Target, a putative bacterial phage tail protein: MKSRIRSSGCSPWPNDGGYCSGKEAVAEIGASLQIAKIGAGSTDEAANNFKNFLTKIFARDTQKQFADLGIDLQGSIASYKAAGISPIEGMLSVIERYLNAKSPEALAGFKSAMKIKNDTARDEALQALAKNFGLGDMFADMQVMAFIRPMLANMDRYREIRAGALRGCG

Starting design, a 73-residue minibinder: MSKLEQVLKLKTYKELKEWIEKNFPEISEEQEDKISAFQVGWYYYLELKNNPLSEESKKIIEKMLKNIIKEFE

In silico complex, binder last:
């Protein structure tokens, strides 16, 4: 069996020439991982959540699930990069578009579930939501949601940290 | 030198791609998304390693990269 890194012009987004200046990359990932650490509580958990988030975002099934609703995930990320918006922030925005495209009730339910403080209750609510609305399997992946939740709940804080890092970037 | 240490010393995407091809020679279709995540993580690590205020983020990425390497061993 032989497989390959995905082809031409669409390689991993930091290296496609459209974004990835050192200052912007440091600001983006520094802000993202700081927020992810708040949600995770440990370096090991934050690393696992980040790994699963990135893996799922690049998964072919995820691309198809978004495309089935008319959302070009990679094209949307490229547009955000061209507008100076971080790829991670852009991906979170596309996730909300996906939920709304399924139904406004799915998006509202997702936002309500993300406010639940108890981890077990939140995970149960997210799994029920995913089942009820037929959401893609990323919404039932607890590590992916553990990465996404603190980002969505703290988007203003993320933007403040990112902006501060850009001003102070060495 | 461990595979993680080798990866963290790479300086260009070309070097990373060559390293991946040499060290992960039979990537299944299901594993391609993990390779994409690996490349993203490596790129962010490269940018962070020269920033003294990013120590926690570097540790998170190092662990992420180590975990992916183990999945191919």
């Amino acid at each position: 069996m032989k497989s390959r890194i995905r082809s031409s012009g669409c390689s991993p987004w930091p290296n496609d020439g459209g974004y990835c200046s050192g200052k912007e990359a440091v600001a983006e990932i520094g802000a993202s991982l700081q927020i992810a650490k708040i949600g995770a509580g440990s370096t090991d958990e934050a690393a696992n959540n980040f790994k699963n988030f990135l893996t799922k975002i690049f998964a072919r099934d995820t691309q198809k699930q978004f495309a089935d609703l008319g959302i070009d995930l990679q094209g949307s990320i490229a547009s955000y990069k061209a507008a100076g918006i971080s790829p991670i922030e852009g991906m979170l925005s596309v996730i909300e578009r996906y939920l709304n495209a399924k139904s406004p009730e799915a998006l509202a339910g997702f936002k309500s579930a993300m406010k639940i403080k108890n981890d077990t209750a939140r995970d149960e609510a997210l799994q029920a939501l995913a089942k009820n609305f037929g959401l893609g399997d990323m919404f039932a992946d607890m590590q992916v949601m553990a990465f996404i939740r603190p980002m969505l709940a703290n988007m203003d804080r993320y933007r403040e940290i990112r902006a501060g890092a850009l001003r102070g970037c060495g | 030198m461990s595979k993680l240490e080798q990866v963290l010393k790479l300086k260009t995407y070309k070097e990373l791609k060559e390293w991946i091809e040499k060290n992960f020679p039979e990537i299944s279709e299901e594993q391609e998304d993990k390779i994409s995540a690996f490349q993203v993580g490596w790129y962010y690590y490269l940018e962070l390693k020269n920033n003294p205020l990013s120590e926690e983020s570097k540790k998170i990425i190092e662990k992420m990269l180590k975990n992916i390497i183990k999945e191919f061993e």

The site is mostly helical. The target offers a nonpolar surface that includes Ala25, Val26, Ile29, Leu33, Ala46, Ala47, Phe50, Leu54 and Phe58, along with the charged residues Glu28, Lys37, Asp44, Lys51 and Arg60. The binder meets it mainly with its third and fourth helices.

All structures and effects on binding described here come from computation, not experiment. Each candidate is made from the running best and compared with it.

## Positions 28 and 57

The first candidate changes serine 28 to valine and serine 57 to isoleucine. Binder Ser28, in a loop, only grazes target Met1, while Ser57, in helix 4, rests against target Leu33.

The pair is expected to enhance affinity, and both substitutions are carried forward. Val28 makes no lasting contact, but Ile57 reaches target Gly30 and Gln34 as well as Leu33. Elsewhere, binder Tyr43 and Asn51 pick up target Ala25 and Val26. Fuller nonpolar coverage by Ile57 is a plausible reason, although neither substitution is tested alone.

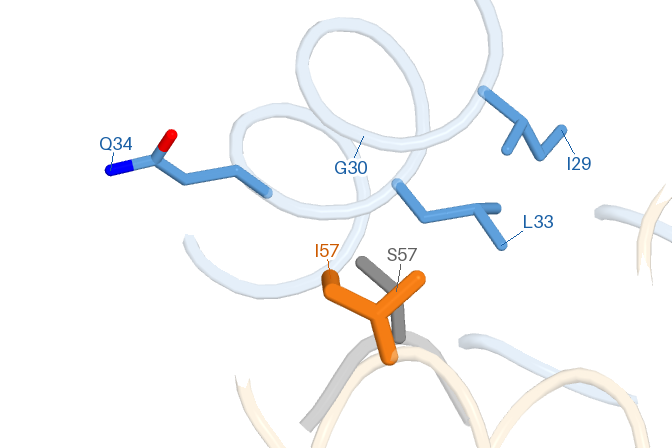
Serine 57 (gray) to isoleucine (orange), with target Ile29, Gly30, Leu33 and Gln34 in blue. Dashes in these pictures mark polar contacts in a single prediction; some don't hold up in repeat predictions, and the text doesn't count them.

## Position 59

In helix 4, lysine 59 to leucine replaces a side chain that just brushes target Thr43.

This is predicted to be helpful, and the candidate becomes the running best. Leu59 settles against Thr43, which also gains a contact with binder Glu56 and a hydrogen bond from binder Lys63. Leucine probably suits the threonine's methyl group while leaving its hydroxyl available to polar partners.

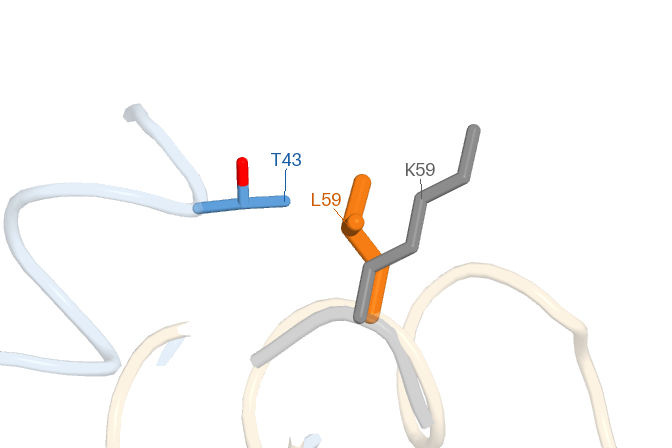
Lysine 59 to leucine, beside target Thr43.

## Phenylalanine at 33

Aspartate 33 to phenylalanine alters a helix 3 residue lying against target Thr55, Phe58 and Ala59.

The substitution is expected to reduce affinity sharply and is dropped. Phe33 touches the same residues, but the binder shifts on the target and its Met64 loses target Ala47. The ring may be a poor fit for a spot that suits a short, polar side chain.

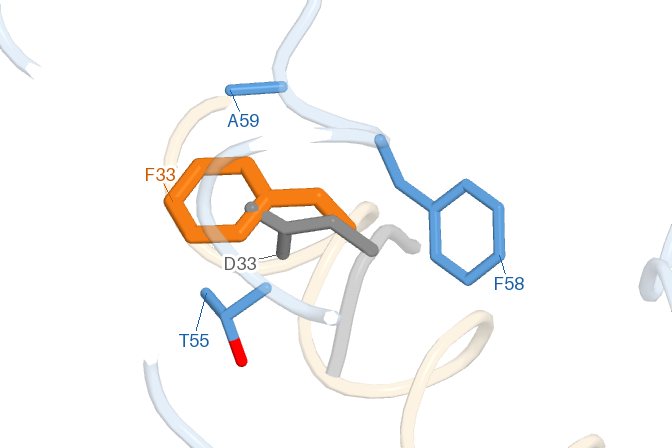
Aspartate 33 to phenylalanine, with target Thr55, Phe58 and Ala59.

## Isoleucine at 33

Aspartate 33 to isoleucine puts a smaller nonpolar group at the same contact with target Thr55, Phe58 and Ala59.

It too is predicted to be very harmful, so Asp33 stays. Ile33 keeps those neighbours, and binder Met64 again loses target Ala47. Since two different hydrophobic shapes fare alike, the aspartate's polarity or charge may be what matters, perhaps because target Arg60 is nearby.

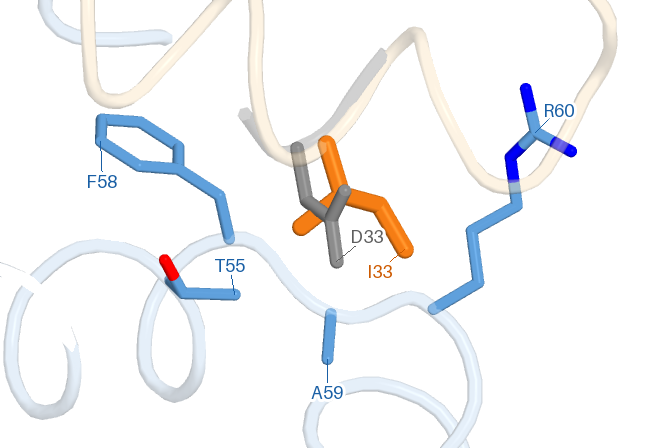
Aspartate 33 to isoleucine, with target Thr55, Phe58, Ala59 and Arg60.

## Position 44

This candidate changes tyrosine 44 to glutamate. From helix 3, the tyrosine covers target Ala25 and Ile29 and hydrogen-bonds to target Glu28.

A large reduction in affinity is expected, and Tyr44 is retained. The variant cannot be placed reliably on the target, so its contacts are unknown. Removing the ring and bringing a negative charge toward Glu28 probably both count against it.

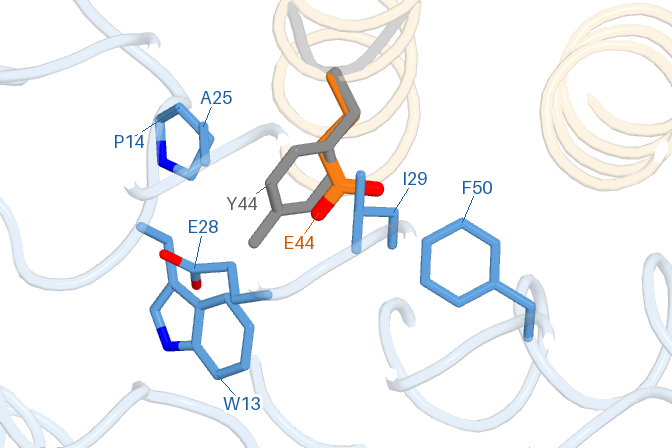
Tyrosine 44 to glutamate, overlaid on the earlier design's pose near target Ala25, Glu28 and Ile29.

## Glutamate at 39

Glutamine 39 to glutamate adds a charge at a helix 3 position with no consistent target contact.

The change is predicted to be harmless but brings no gain, and it is not kept. Glu39 also stays clear of the target, which may be why the charge makes little difference.

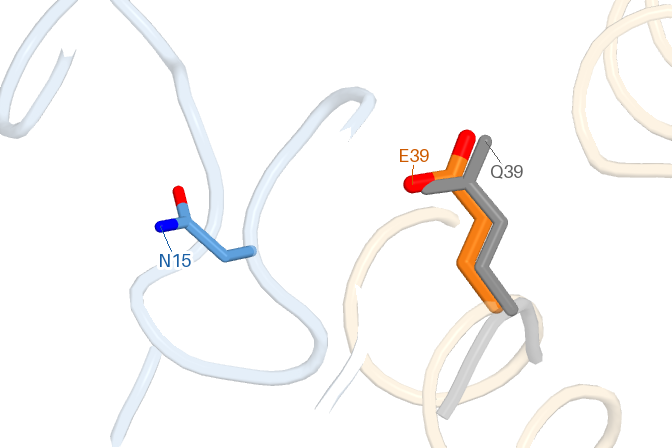
Glutamine 39 to glutamate, with target Asn15.

## Position 29

Glutamate 29 to tryptophan replaces a helix 3 residue that lies along target Arg60 and forms a salt bridge with it.

Predicted affinity stays about level, and the running best is unchanged. Trp29 meets target Lys2 instead, while binder Ile35 gains target Ile5 and binder Glu71 adds packing against target Lys51. These contacts may roughly repay the lost salt bridge.

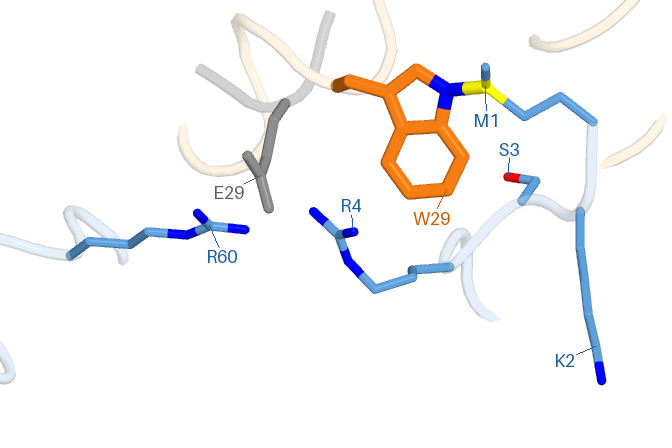
Glutamate 29 to tryptophan, with target Met1 through Arg4 and Arg60.

## Position 68

Near the end of helix 4, isoleucine 68 to asparagine changes a residue that leans on target Lys51.

The candidate is predicted to be very harmful to binding and is set aside. No dependable bound arrangement emerges. A lysine has a long hydrocarbon stem beneath its charge, and isoleucine likely covers that stem better than a polar amide can. Asparagine may also weaken the helix.

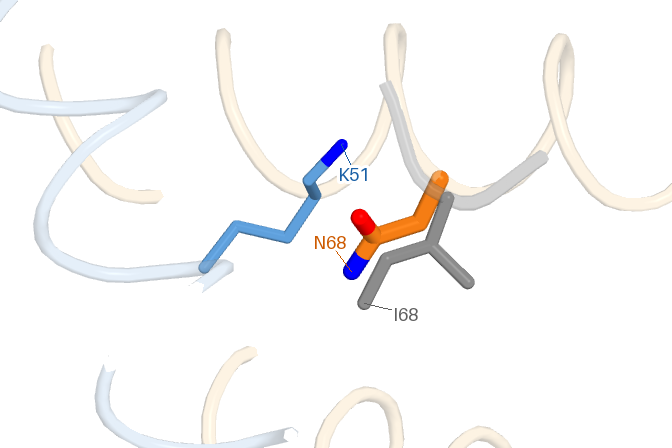
Isoleucine 68 to asparagine, overlaid on the earlier design's pose beside target Lys51.

## Position 63

Lysine 63 to glutamate reverses a charge in helix 4. The lysine touches target Thr43 and Asp44, with a hydrogen bond to the former and a salt bridge to the latter.

The reversal is expected to reduce affinity, so Lys63 remains. Glu63 contacts target Ala47 but sits close to the negative Asp44, and binder Glu56 loses Thr43. Repulsion between the neighbouring acids is the likely cost.

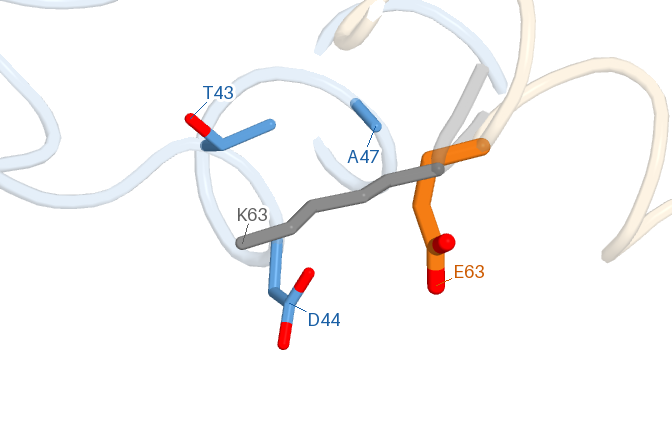
Lysine 63 to glutamate, with target Thr43, Asp44 and Ala47.

## Position 60

Isoleucine 60 to valine trims one carbon from a helix 4 residue nestled among target Leu33, Thr43, Ala46 and Ala47.

This is expected to reduce affinity greatly and is not adopted. Val60 has the same partners, but target Thr43 loses its contact with binder Glu56 and its hydrogen bond with binder Lys63. Valine may fill the hollow less snugly and unsettle the interactions around it.

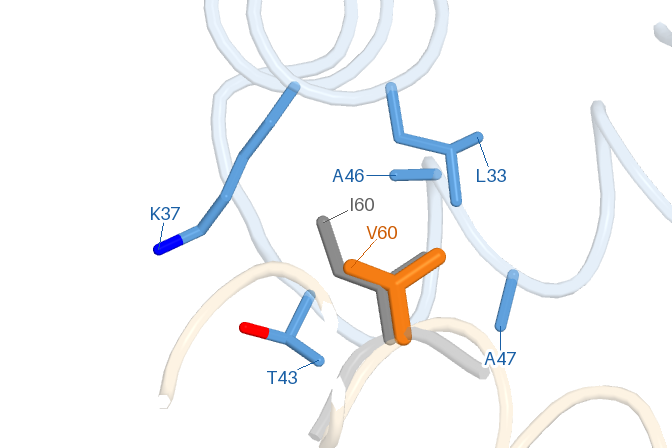
Isoleucine 60 to valine, among target Leu33, Lys37, Thr43, Ala46 and Ala47.

## Positions 60 and 63

Here isoleucine 60 to valine comes with lysine 63 to leucine. Ile60 occupies the hollow by target Leu33 and Ala46, and Lys63 bonds to target Thr43 and Asp44.

The combination is predicted to be harmful, though less so than Val60 alone, and is discarded. Val60 trades target Thr43 for Lys37, and Leu63 lies against Thr43 and Asp44 without polar bonds. Leucine seems to offset part of the valine's cost, suggesting that the salt bridge at 63 is dispensable, at least alongside Val60.

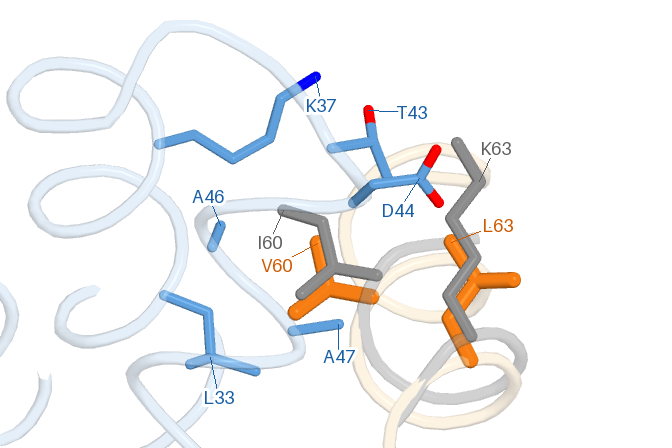
Isoleucine 60 to valine and lysine 63 to leucine, with target Leu33, Lys37, Thr43 and Asp44.

## Methionine at 39

Glutamine 39 to methionine puts a flexible, nonpolar side chain where the glutamine has no regular partner on the target.

Affinity is expected to be essentially unchanged, and Gln39 stays. Met39 does reach target Ile5, but this peripheral contact apparently adds little.

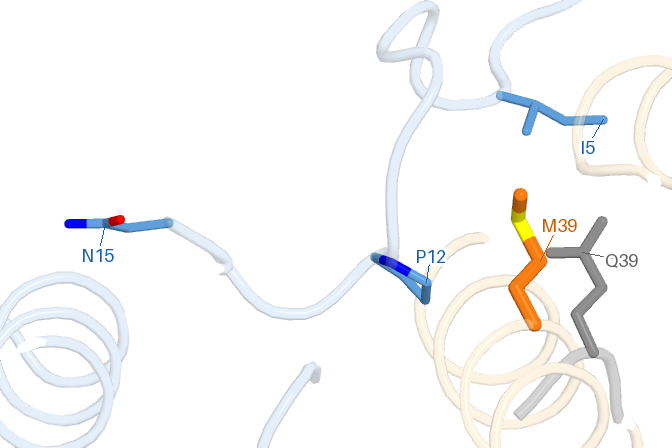
Glutamine 39 to methionine, with target Ile5, Pro12 and Asn15.

## Positions 56 and 63

Two helix 4 substitutions come together: glutamate 56 to leucine and lysine 63 to tyrosine. Both original residues touch target Thr43, and they form salt bridges with target Lys37 and Asp44, respectively.

Together they are predicted to be very harmful, and neither is kept. The binder's position on the target becomes uncertain. Losing both salt bridges could be responsible, as could the tyrosine's bulk, but the effects cannot be separated.

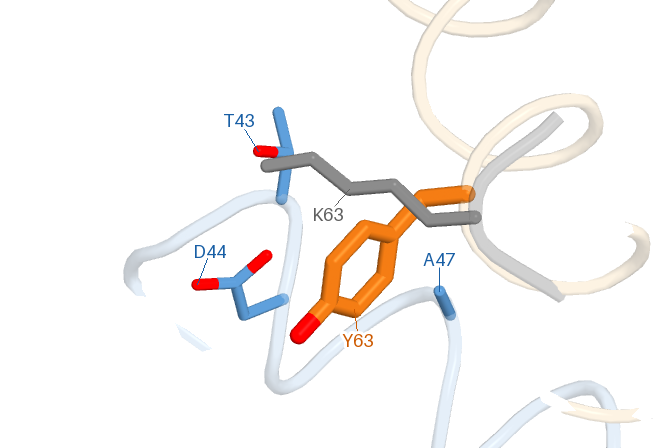
Lysine 63 to tyrosine, overlaid on the earlier design's pose near target Thr43, Asp44 and Ala47.

## Positions 13 and 60

This candidate pairs tyrosine 13 to asparagine with isoleucine 60 to glutamine. Tyr13, in helix 2, has no stable contact with the target, whereas Ile60 sits among target Leu33, Thr43, Ala46 and Ala47.

A steep fall in affinity is predicted, and the running best stands. There is no trustworthy model of the complex. A polar amide probably suits the largely nonpolar hollow poorly, though losing Tyr13 might also disturb the binder's own fold.

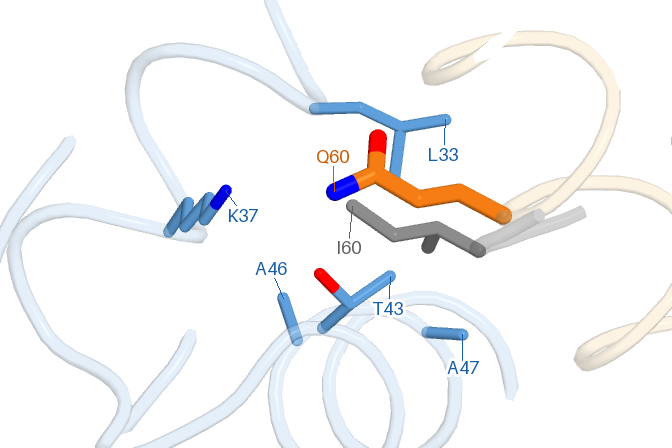
Isoleucine 60 to glutamine, with target Leu33, Thr43, Ala46 and Ala47.

## Position 40

Valine 40 to phenylalanine enlarges a helix 3 residue in contact with target Leu54 and Phe58.

The larger residue is expected to reduce affinity substantially, so Val40 is kept. Phe40 retains both partners and adds target Pro12, and the contacts alone do not explain the result. Crowding by the ring is one possibility.

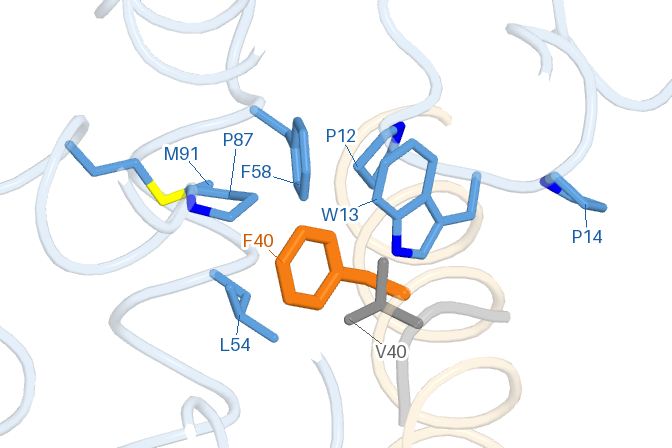
Valine 40 to phenylalanine, with target Pro12, Trp13, Leu54 and Phe58.

## Positions 44 and 47

Tyrosine 44 to alanine and glutamate 47 to proline both fall in helix 3. Tyr44 engages target Ala25, Glu28 and Ile29, and Glu47 lies over target Gly22 and Ala25.

Predicted to be severely harmful, the pair is left behind. The variant finds no convincing placement on the target. Alanine removes the ring and its hydrogen bond, and proline tends to break helices, so either or both could be the cause.

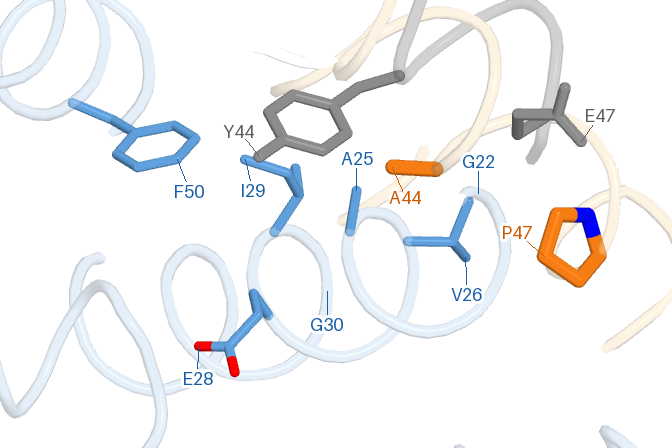
Tyrosine 44 to alanine and glutamate 47 to proline, with target Gly22, Ala25, Glu28 and Ile29.

## Phenylalanine at 39

Glutamine 39 to phenylalanine introduces an aromatic ring in place of a side chain that makes no persistent target contact.

The substitution is predicted to be harmful and is not carried forward. Phe39 finds no steady partner either, and binder Glu29 loses its packing against target Arg60. Since glutamate and methionine are tolerated here, the rigid ring may disturb its surroundings indirectly, but the contacts give no clear cause.

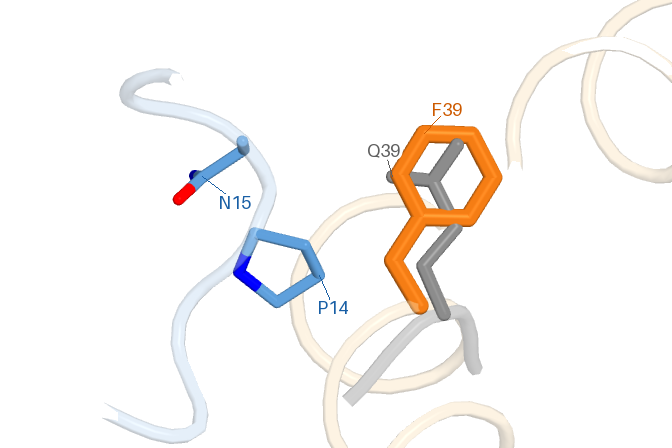
Glutamine 39 to phenylalanine, with target Pro14 and Asn15.

## The resulting design

The best design overall is: MSKLEQVLKLKTYKELKEWIEKNFPEIVEEQEDKISAFQVGWYYYLELKNNPLSEEIKLIIEKMLKNIIKEFE

It carries serine 28 to valine, serine 57 to isoleucine and lysine 59 to leucine. Together these are expected to enhance affinity greatly over the starting design, and the interface is modelled with confidence.

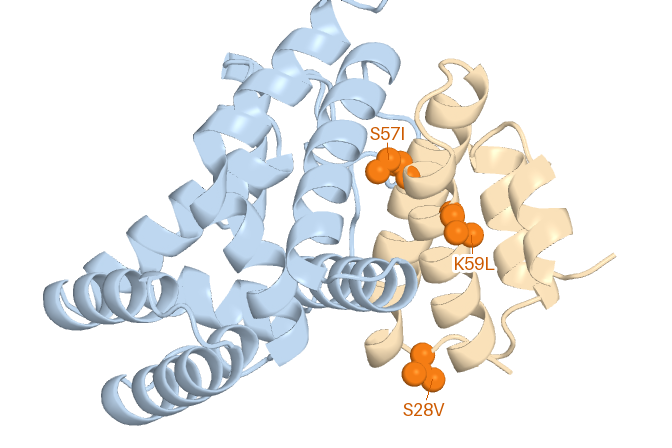
The final complex, with the target pale blue, the binder pale orange and the side chains that differ from the start as orange spheres.

## What this target wants

Along binder helix 4, the predictions favor aliphatic side chains that fit closely: isoleucine at 60 among target Leu33, Thr43, Ala46 and Ala47, leucine at 59 against target Thr43, and isoleucine at 68 along target Lys51. Isoleucine at 57, over target Gly30, Leu33 and Gln34, fits this pattern, though its predicted benefit is seen only together with Val28. Around these residues, binder Glu56, Lys63 and Glu71 complement target Lys37, Asp44 and Lys51.

On helix 3, the predictions favor tyrosine at 44 to cover target Ala25 and Ile29 and bond to Glu28, a compact valine at 40 against target Leu54 and Phe58, and aspartate over a hydrophobic residue at 33. Positions 29 and 39 allow more freedom, with tryptophan tolerated at 29 and glutamate or methionine at 39.

The predictions argue against phenylalanine at 33, 39 or 40, acids facing target Glu28 or Asp44, shortening Ile60, and making Ile68 polar. They also disfavor the paired changes that remove both salt bridges at 56 and 63 or strip Tyr44 while adding a proline to helix 3. Touching more of the target is not enough to raise predicted affinity; the side chain's size and polarity also have to suit the spot.